# Shaping a minibinder against an Acidobacteriota cofactor biosynthesis protein

An arginine on one of the target's strands lay against both helices of the starting design, a 65-residue minibinder. The target was a dinitrogenase iron-molybdenum cofactor biosynthesis domain-containing protein from unclassified Acidobacteriota. Every structure and outcome here came from computer prediction, and nothing was measured in a lab.

Target sequence: MMLKIAVPTVGGSFSAHFGGADRFAFFEVDDQTRRIVSSTSAAPPPHEQGSFPTWLKEQGCHVILAGGMGPRAVAMLEGFGIRAVVGIAGDRPEAVVQDFLEDRLSASGEPCHDHGAHGCGQHGA

Starting binder: SEEEEELEELRLQLFILTIMLRNMIRGARAGRGFDRRRFRRLMRDYRRIAREFRRKLREFRRNNQ

The predicted pose of the binder on its target:
């Protein structure tokens, strides 16, 4: 059984925002060797409330890696049995997956609030 | 077999949870914040799945004597 990891992308690059993805990359991983053995990508349905988590359940992935993701989306994915890992920074989807597997994940460059960082200070809670 | 598939699924879940928990700890040490509720939930899942894995592993070993 292969570990299946999904990553949101925009223009082929890792997307900082789960809901802004134009495609998702899916990586099948041999967990004993920690090697990616295959990858595919697919376009999600139009972005509506709950559409991405429901569609990802149908894709059969075990883990989603993302930069930003709303708490409702996280709750939906976890309710479907899909682990959500958030707060990730990166550019190449394959490299992000490899960093996850090797415990080398980078934080996203900016914890995002809905209106950017202006007026919020650096991490305005 | 179904027994082997069940063991493999549990092993994959433990593998995923281990990486997630380590990344949360590393993030906290790097000052990226720490979601206590999420950490406790993941630890609870890990303990439950580890117990189930050990139980099924004992059953598998018994069935293959």
């Amino acid at each position: 059984m292969m570990l299946k990891i999904a990553v949101p992308t925009v223009g082929g690059s890792f997307s900082a925002h789960f809901g802004g993805a134009d495609r998702f990359a899916f990586f099948e991983v041999d967990d004993q060797t920690r090697r990616i053995v295959s990858s595919t990508s697919a376009a999600p349905p139009p972005h509506e409330q709950g559409s991405f988590p429901t569609w990802l359940k149908e894709q059969g992935c075990h883990v989603i890696l993302a930069g930003g993701m709303g708490p409702r989306a996280v709750a939906m994915l976890e309710g479907f049995g899909i682990r959500a890992v958030v707060g990730i920074a990166g550019d190449r989807p394959e490299a992000v997956v490899q960093d996850f597997l090797e415990d080398r994940l980078s934080a996203s460059g900016e914890p995002c609030h809905d209106h950017g960082a202006h007026g919020c200070g650096q991490h305005g809670a | 077999s179904e027994e082997e598939e069940e063991l493999e699924e549990l092993r994959l879940q433990l593998f995923i949870l281990t990486i997630m928990l380590r990344n949360m700890i590393r993030g906290a040490r790097a000052g990226r914040g720490f979601d206590r509720r999420r950490f406790r939930r993941l630890m609870r899942d890990y303990r439950r799945i580890a117990r189930e894995f050990r139980r099924k592993l004992r059953e598998f070993r018994r069935n293959n004597q």

That arginine, R83, touched binder I16, L17 and M20 on the first helix and formed a salt bridge with D45 on the second. The first helix ran from target M1 and D31, past L3 and F100, to the loop holding D103 and L105. Each variant was built on the working design, the best so far, and compared with it. All substitutions were in the binder.

1. F15I, R22I and R26F came together. F15 had packed against target L3, D31, R34 and L101, while both arginines engaged target D103. The ranking hardly moved, and the starting design stayed. I15 reached only D31, and I22 and F26 lay against D103 without polar bonds. New contacts elsewhere, including a hydrogen bond from binder N23 to the target's F100 backbone, may have compensated.

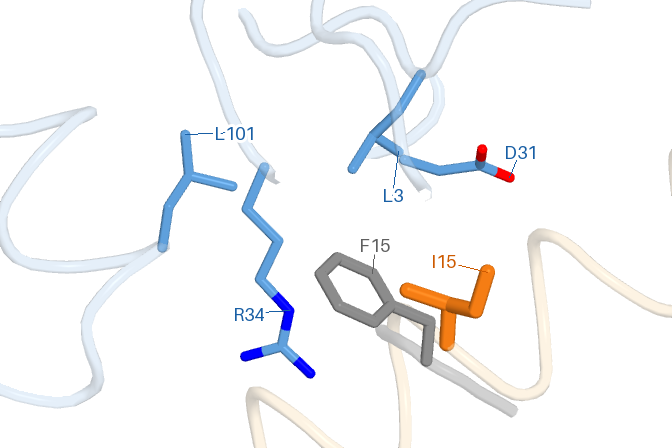
F15I beside L3, D31, R34 and L101, with the old side chain gray, the new one orange and target residues blue. Dashes in these pictures mark polar contacts in a single prediction; the text follows the consensus of the predictions, so the two can differ.

2. E9L, R11K and L17E changed residues that had touched target M1, grazed D31 and Q32, and rested on R83, respectively. This was a far poorer predicted binder, with no reliable placement on the target. Putting a charge at hydrophobic position 17 may have hurt, but that substitution was not isolated.

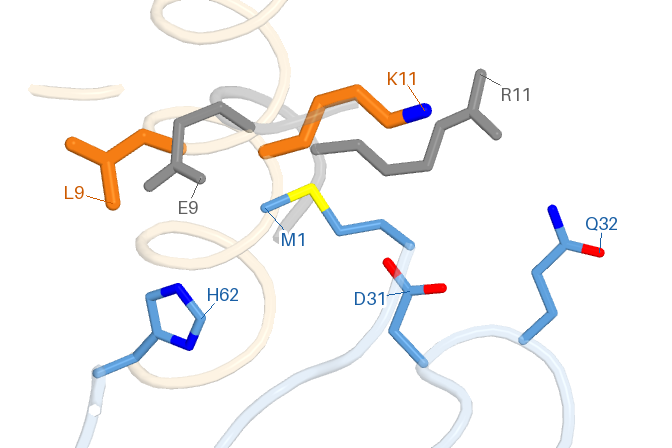
E9L and R11K near target M1, D31, Q32 and H62.

3. E8I replaced a glutamate that lay against target M1 and close to the like charge of D31. The modelled interaction got stronger, and this became the working design. I8 kept the M1 contact, binder E9 gained a hydrogen bond to target H62, and binder L12 reached target L3. Removing the repulsion probably helped the helix settle.

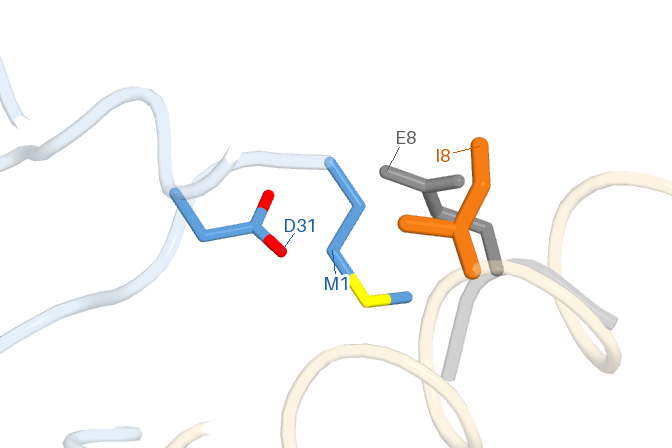
E8I with target M1 and D31.

4. I16S altered a residue nestled among target L3, H62, V63 and R83. The variant ranked far worse, and no convincing complex emerged. A small polar serine probably could not fill this largely hydrophobic spot.

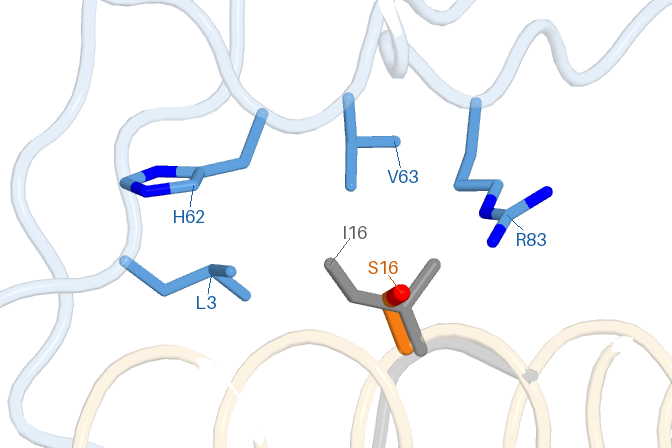
I16S among target L3, H62, V63 and R83.

5. F15I, now alone, removed the ring that spanned target L3, D31, R34 and L101. The predicted interaction weakened. Of those partners isoleucine kept only D31, suggesting that it lacked the ring's reach. In the first variant, the accompanying substitutions or the different background may have masked this cost.

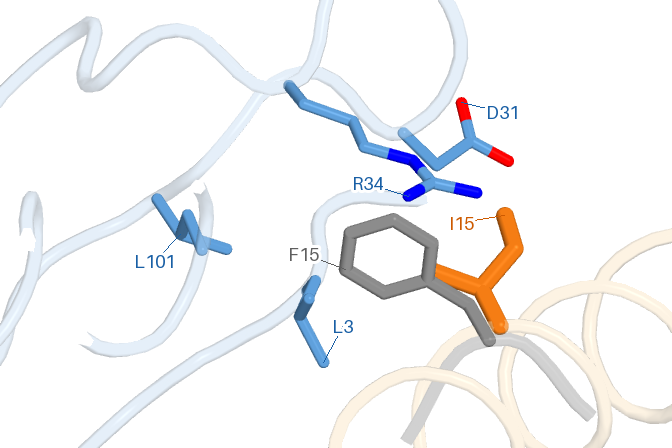
F15I against target L3, D31, R34 and L101.

6. E5D, L17G and I49S were combined. E5 had brushed target M1, while L17 packed on target R83 and I49 just reached it. The result ranked much worse and could not be placed with confidence. Glycine and serine may have destabilized the helices as well as removing hydrophobic surface.

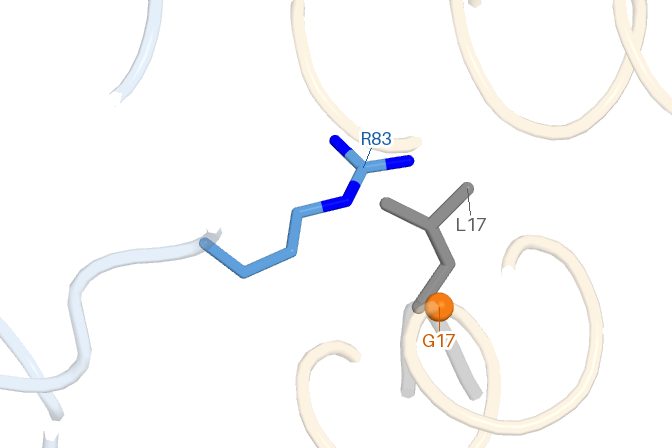
L17G beside target R83.

7. R11G, I19F and R26L replaced two arginines, paired with target D31 and D103 respectively, and an isoleucine on target F100. Predicted binding was essentially unchanged, so the working design stood. In a shifted pose, F19 touched target V85, I88, F100 and L105, perhaps offsetting the loss of both salt bridges.

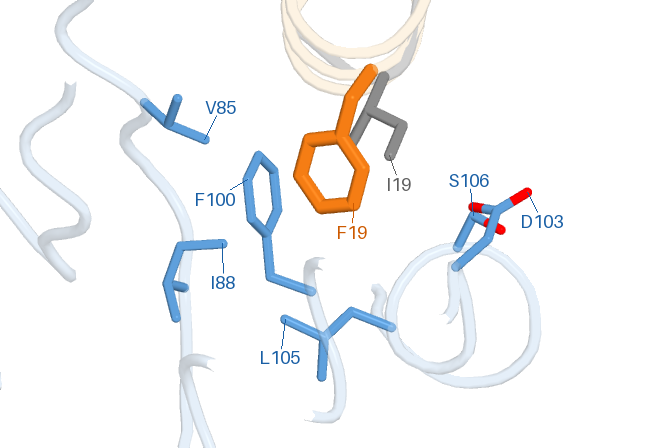
I19F near target V85, I88, F100 and L105, with the old binder laid onto the new pose.

8. R11I, R22M and N23Q changed the arginines paired with target D31 and D103, plus an asparagine that skimmed target L105. The modelled interaction became far weaker, with no dependable pose. Lost salt bridges were an incomplete explanation, since earlier variants had given up these arginines without an overall penalty.

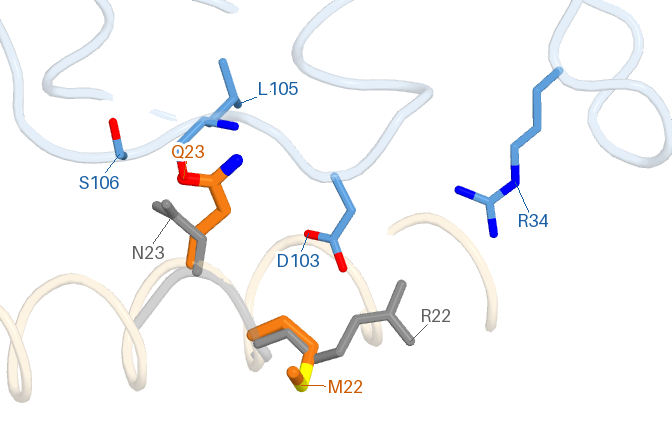
N23Q and R22M near target R34, D103 and L105, with the variant laid onto the earlier design's pose.

9. I19L, N23Y and M43A came next. I19 had rested on target F100, N23 had scarcely reached L105, and M43 had no consistent target partner. This better predicted binder became the working design. L19 added target L101, and Y23 covered V85, I88 and F100, while A43 stayed out of contact. Burying more hydrophobic surface was the likely benefit, though no single substitution could be credited.

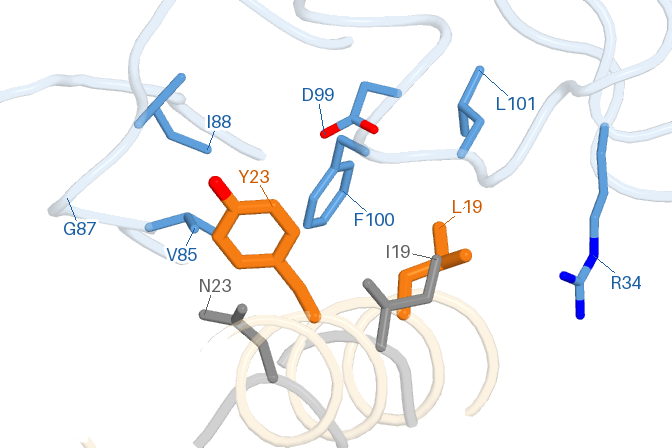
N23Y and I19L with target V85, I88, F100 and L101.

10. M20V shortened a side chain that stretched across target R83, V85 and F100. It ranked far worse. The binder shifted and valine retained only V85, so methionine's length and flexibility probably mattered for bridging the three.

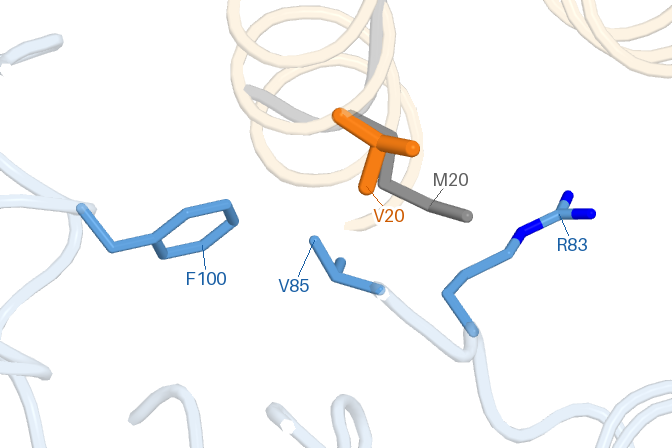
M20V beside target R83, V85 and F100, with the old binder laid onto the new pose.

11. I8F enlarged the residue lying on target M1. The ranking held level, and I8 was retained. The ring still touched only M1, and a few contacts elsewhere disappeared, so extra bulk seemed to offer nothing here.

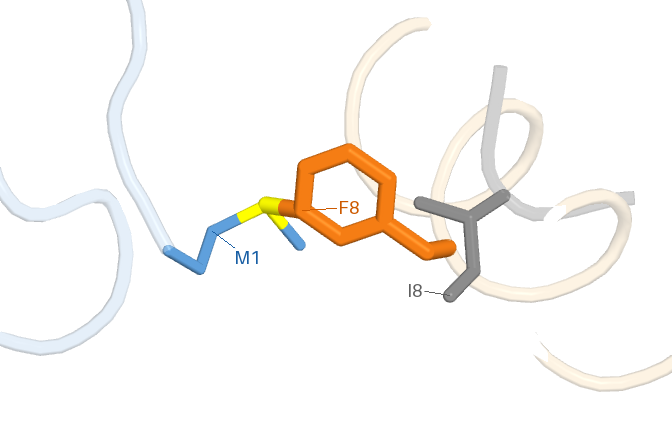
I8F next to target M1.

12. R41K changed a second-helix arginine that formed a salt bridge with target E78. The predicted interaction was about as strong, and R41 stayed. Lysine made no lasting target contact, suggesting that this bridge was dispensable, perhaps because binder R38 also paired with E78.

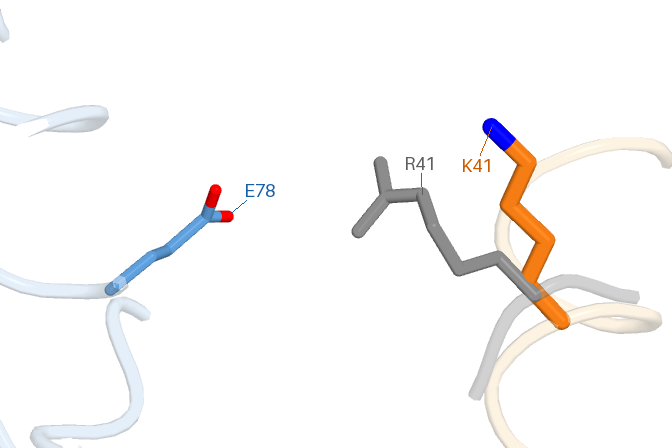
R41K near target E78.

13. L19I, R22M and Y23N were applied together. L19 had touched target F100 and L101, R22 had paired with E102, and Y23 had covered V85, I88 and F100. The variant ranked worse. The pose moved, and although I19 kept both partners, M22 only grazed target D103 and N23 only grazed L105. Losing the ring and the salt bridge plausibly drove the decline.

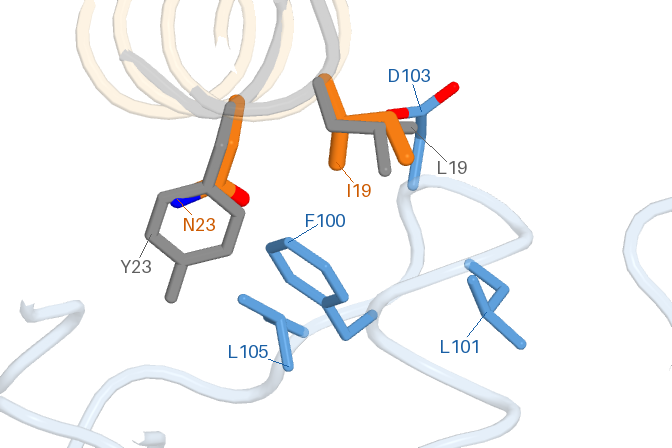
Y23N and L19I near target F100, L101, D103 and L105, with the old binder laid onto the new pose.

14. R11S, Q13W and Y23F replaced the arginine paired with target D31, a glutamine at the fringe of G81 and R83, and the tyrosine on V85, I88 and F100. The modelled interaction strengthened, making this the working design. In a shifted pose, S11 hydrogen-bonded to target R34, and W13 spread over M1, L3, H62 and V63. F23 lay against target V85, G87, I88 and the L105 to A107 stretch. The two rings probably anchored separate patches, though all three substitutions shared the result.

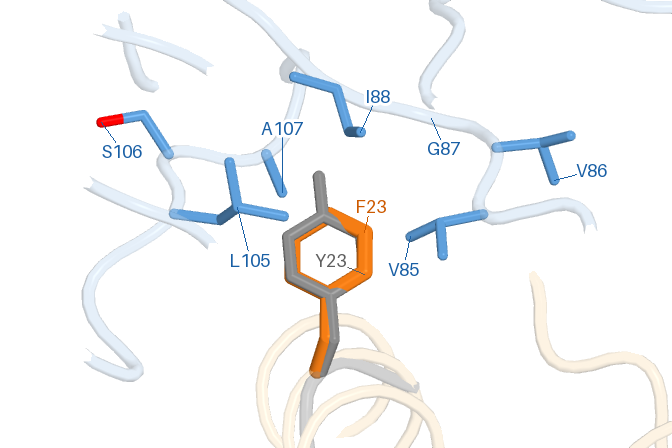
Y23F among target V85, G87, I88, L105, S106 and A107, with the old binder laid onto the new pose.

15. W13L, L19I and R32E followed. W13 had covered the target's M1 and L3 patch, and L19 had touched F100, L101 and D103. Binder R32, in the connecting loop, had rested on target A107 and hydrogen-bonded to the S108 backbone. This was a much poorer predicted binder. I19 kept its partners, but L13 merely brushed target R83 and E32 lost the hydrogen bond. Either loss could have contributed.

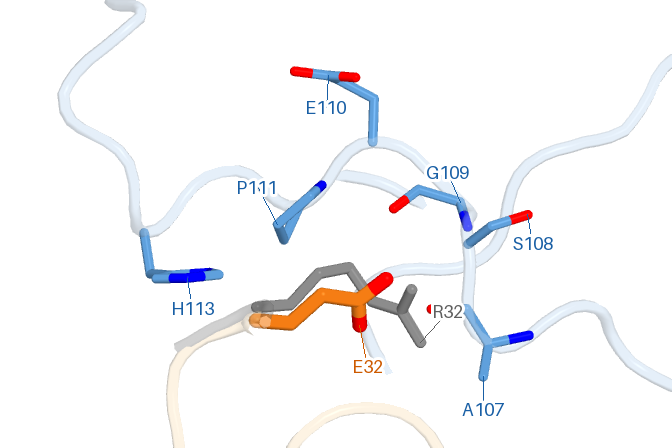
R32E beside target A107, S108, G109 and E110.

16. I49W put a large ring where isoleucine had only just reached target R83. The ranking fell sharply, and no trustworthy pose was found. So slight a contact did not explain this, but tryptophan may have disturbed packing between the binder's helices.

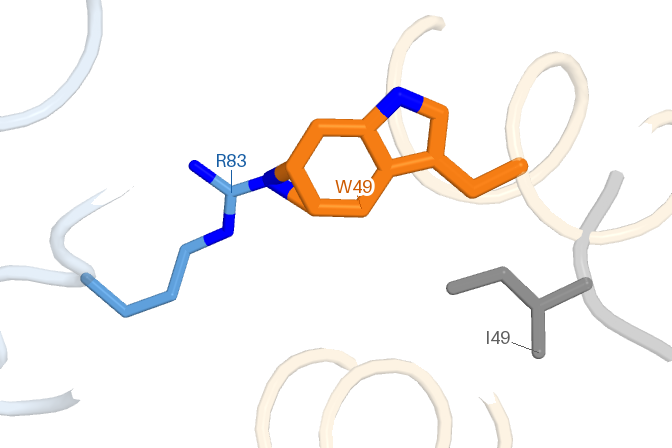
I49W near target R83.

17. R29K and A30P changed residues with no regular target contact, and R36V changed one that skimmed target G116. The modelled interaction was far weaker, and the binder's position became uncertain. Proline lacks a backbone amide hydrogen and may have distorted the end of the first helix, although it was not tried alone.

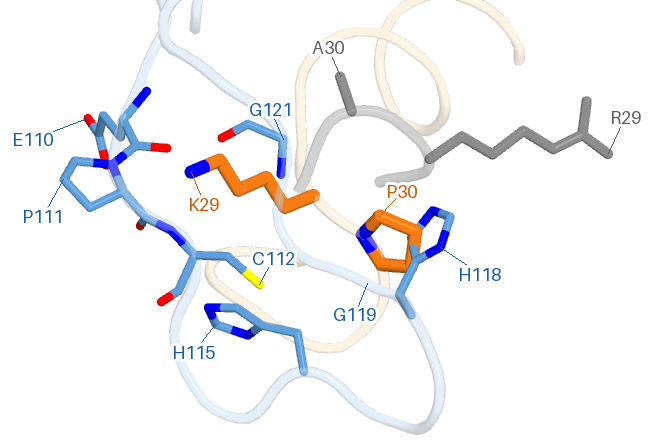
R29K and A30P near target E110, P111 and C112, with the variant laid onto the earlier design's pose.

18. F15L replaced the ring then packed against target R34 and L101. The variant ranked far worse. The binder moved, L15 touched only target D31, and binder I8 and S11 lost their contacts. Like isoleucine, leucine apparently could not reproduce the reach of a flat ring.

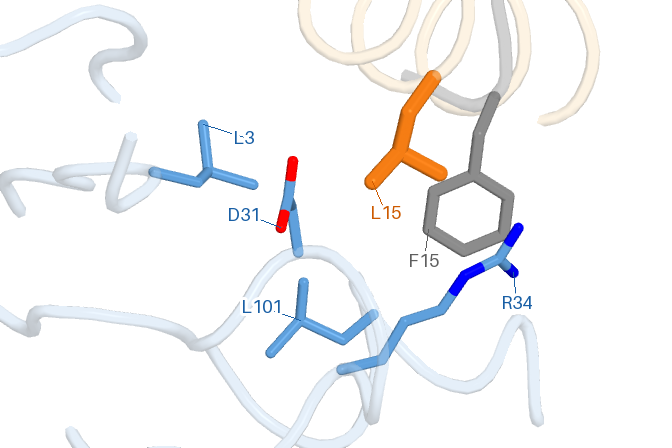
F15L with target L3, D31, R34 and L101.

19. W13L, on its own, removed the tryptophan from target M1, L3, H62 and V63. Predicted binding weakened greatly. Leucine made only glancing contact with target M1, L3 and R83, and was probably too small to cover the patch. This substitution alone could therefore have accounted for the drop in variant 15.

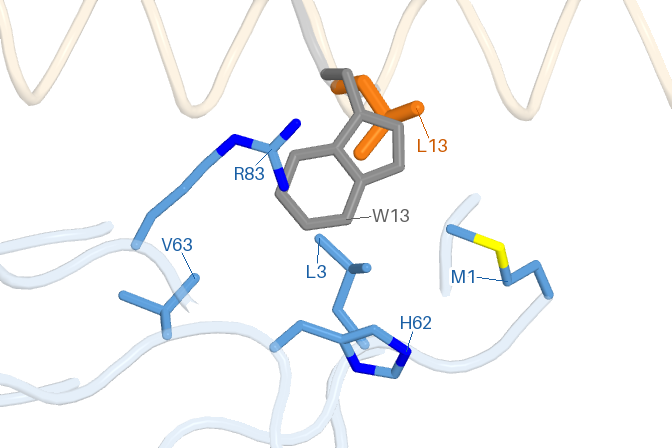
W13L beside target M1, L3, H62, V63 and R83.

The best design was variant 14, which carried E8I, R11S, Q13W, I19L, N23F and M43A relative to the start. It ranked far better than the starting design, with a confidently predicted interface.

Final binder: SEEEEELIELSLWLFILTLMLRFMIRGARAGRGFDRRRFRRLARDYRRIAREFRRKLREFRRNNQ

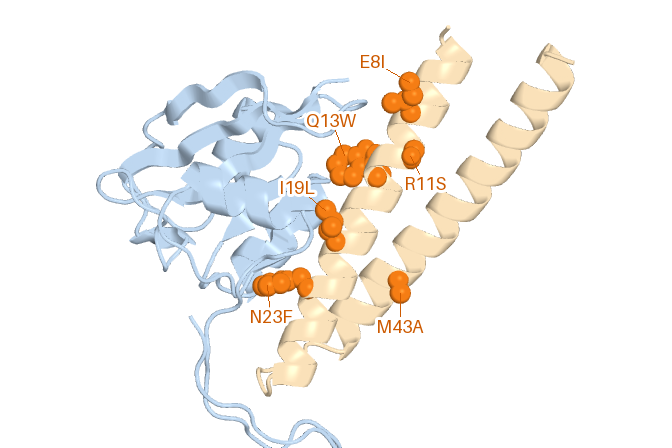
The whole final complex, with the target pale blue, the binder pale orange and side chains that differ from the start as orange spheres.

For this target, the predictions favored a hydrophobic face along the binder's first helix. Single substitutions gave the clearest support for tryptophan at 13 over target M1, L3, H62 and V63, and phenylalanine at 15 against R34 and L101. They also supported isoleucine at 16 on target L3, and a long methionine at 20 across R83, V85 and F100. Position 8, near target D31, did better with a hydrophobic residue than with glutamate. Evidence from combined substitutions pointed to an aromatic ring at 23 over target V85 and I88, with leucines at 17 and 19.

Salt bridges to target E78, R83 and D103 accompanied this core, though the one from binder R41 appeared expendable. The predictions argued against shrinking the side chains at 13, 15, 16 or 20, against tryptophan at 49 and, less certainly, against proline at 30.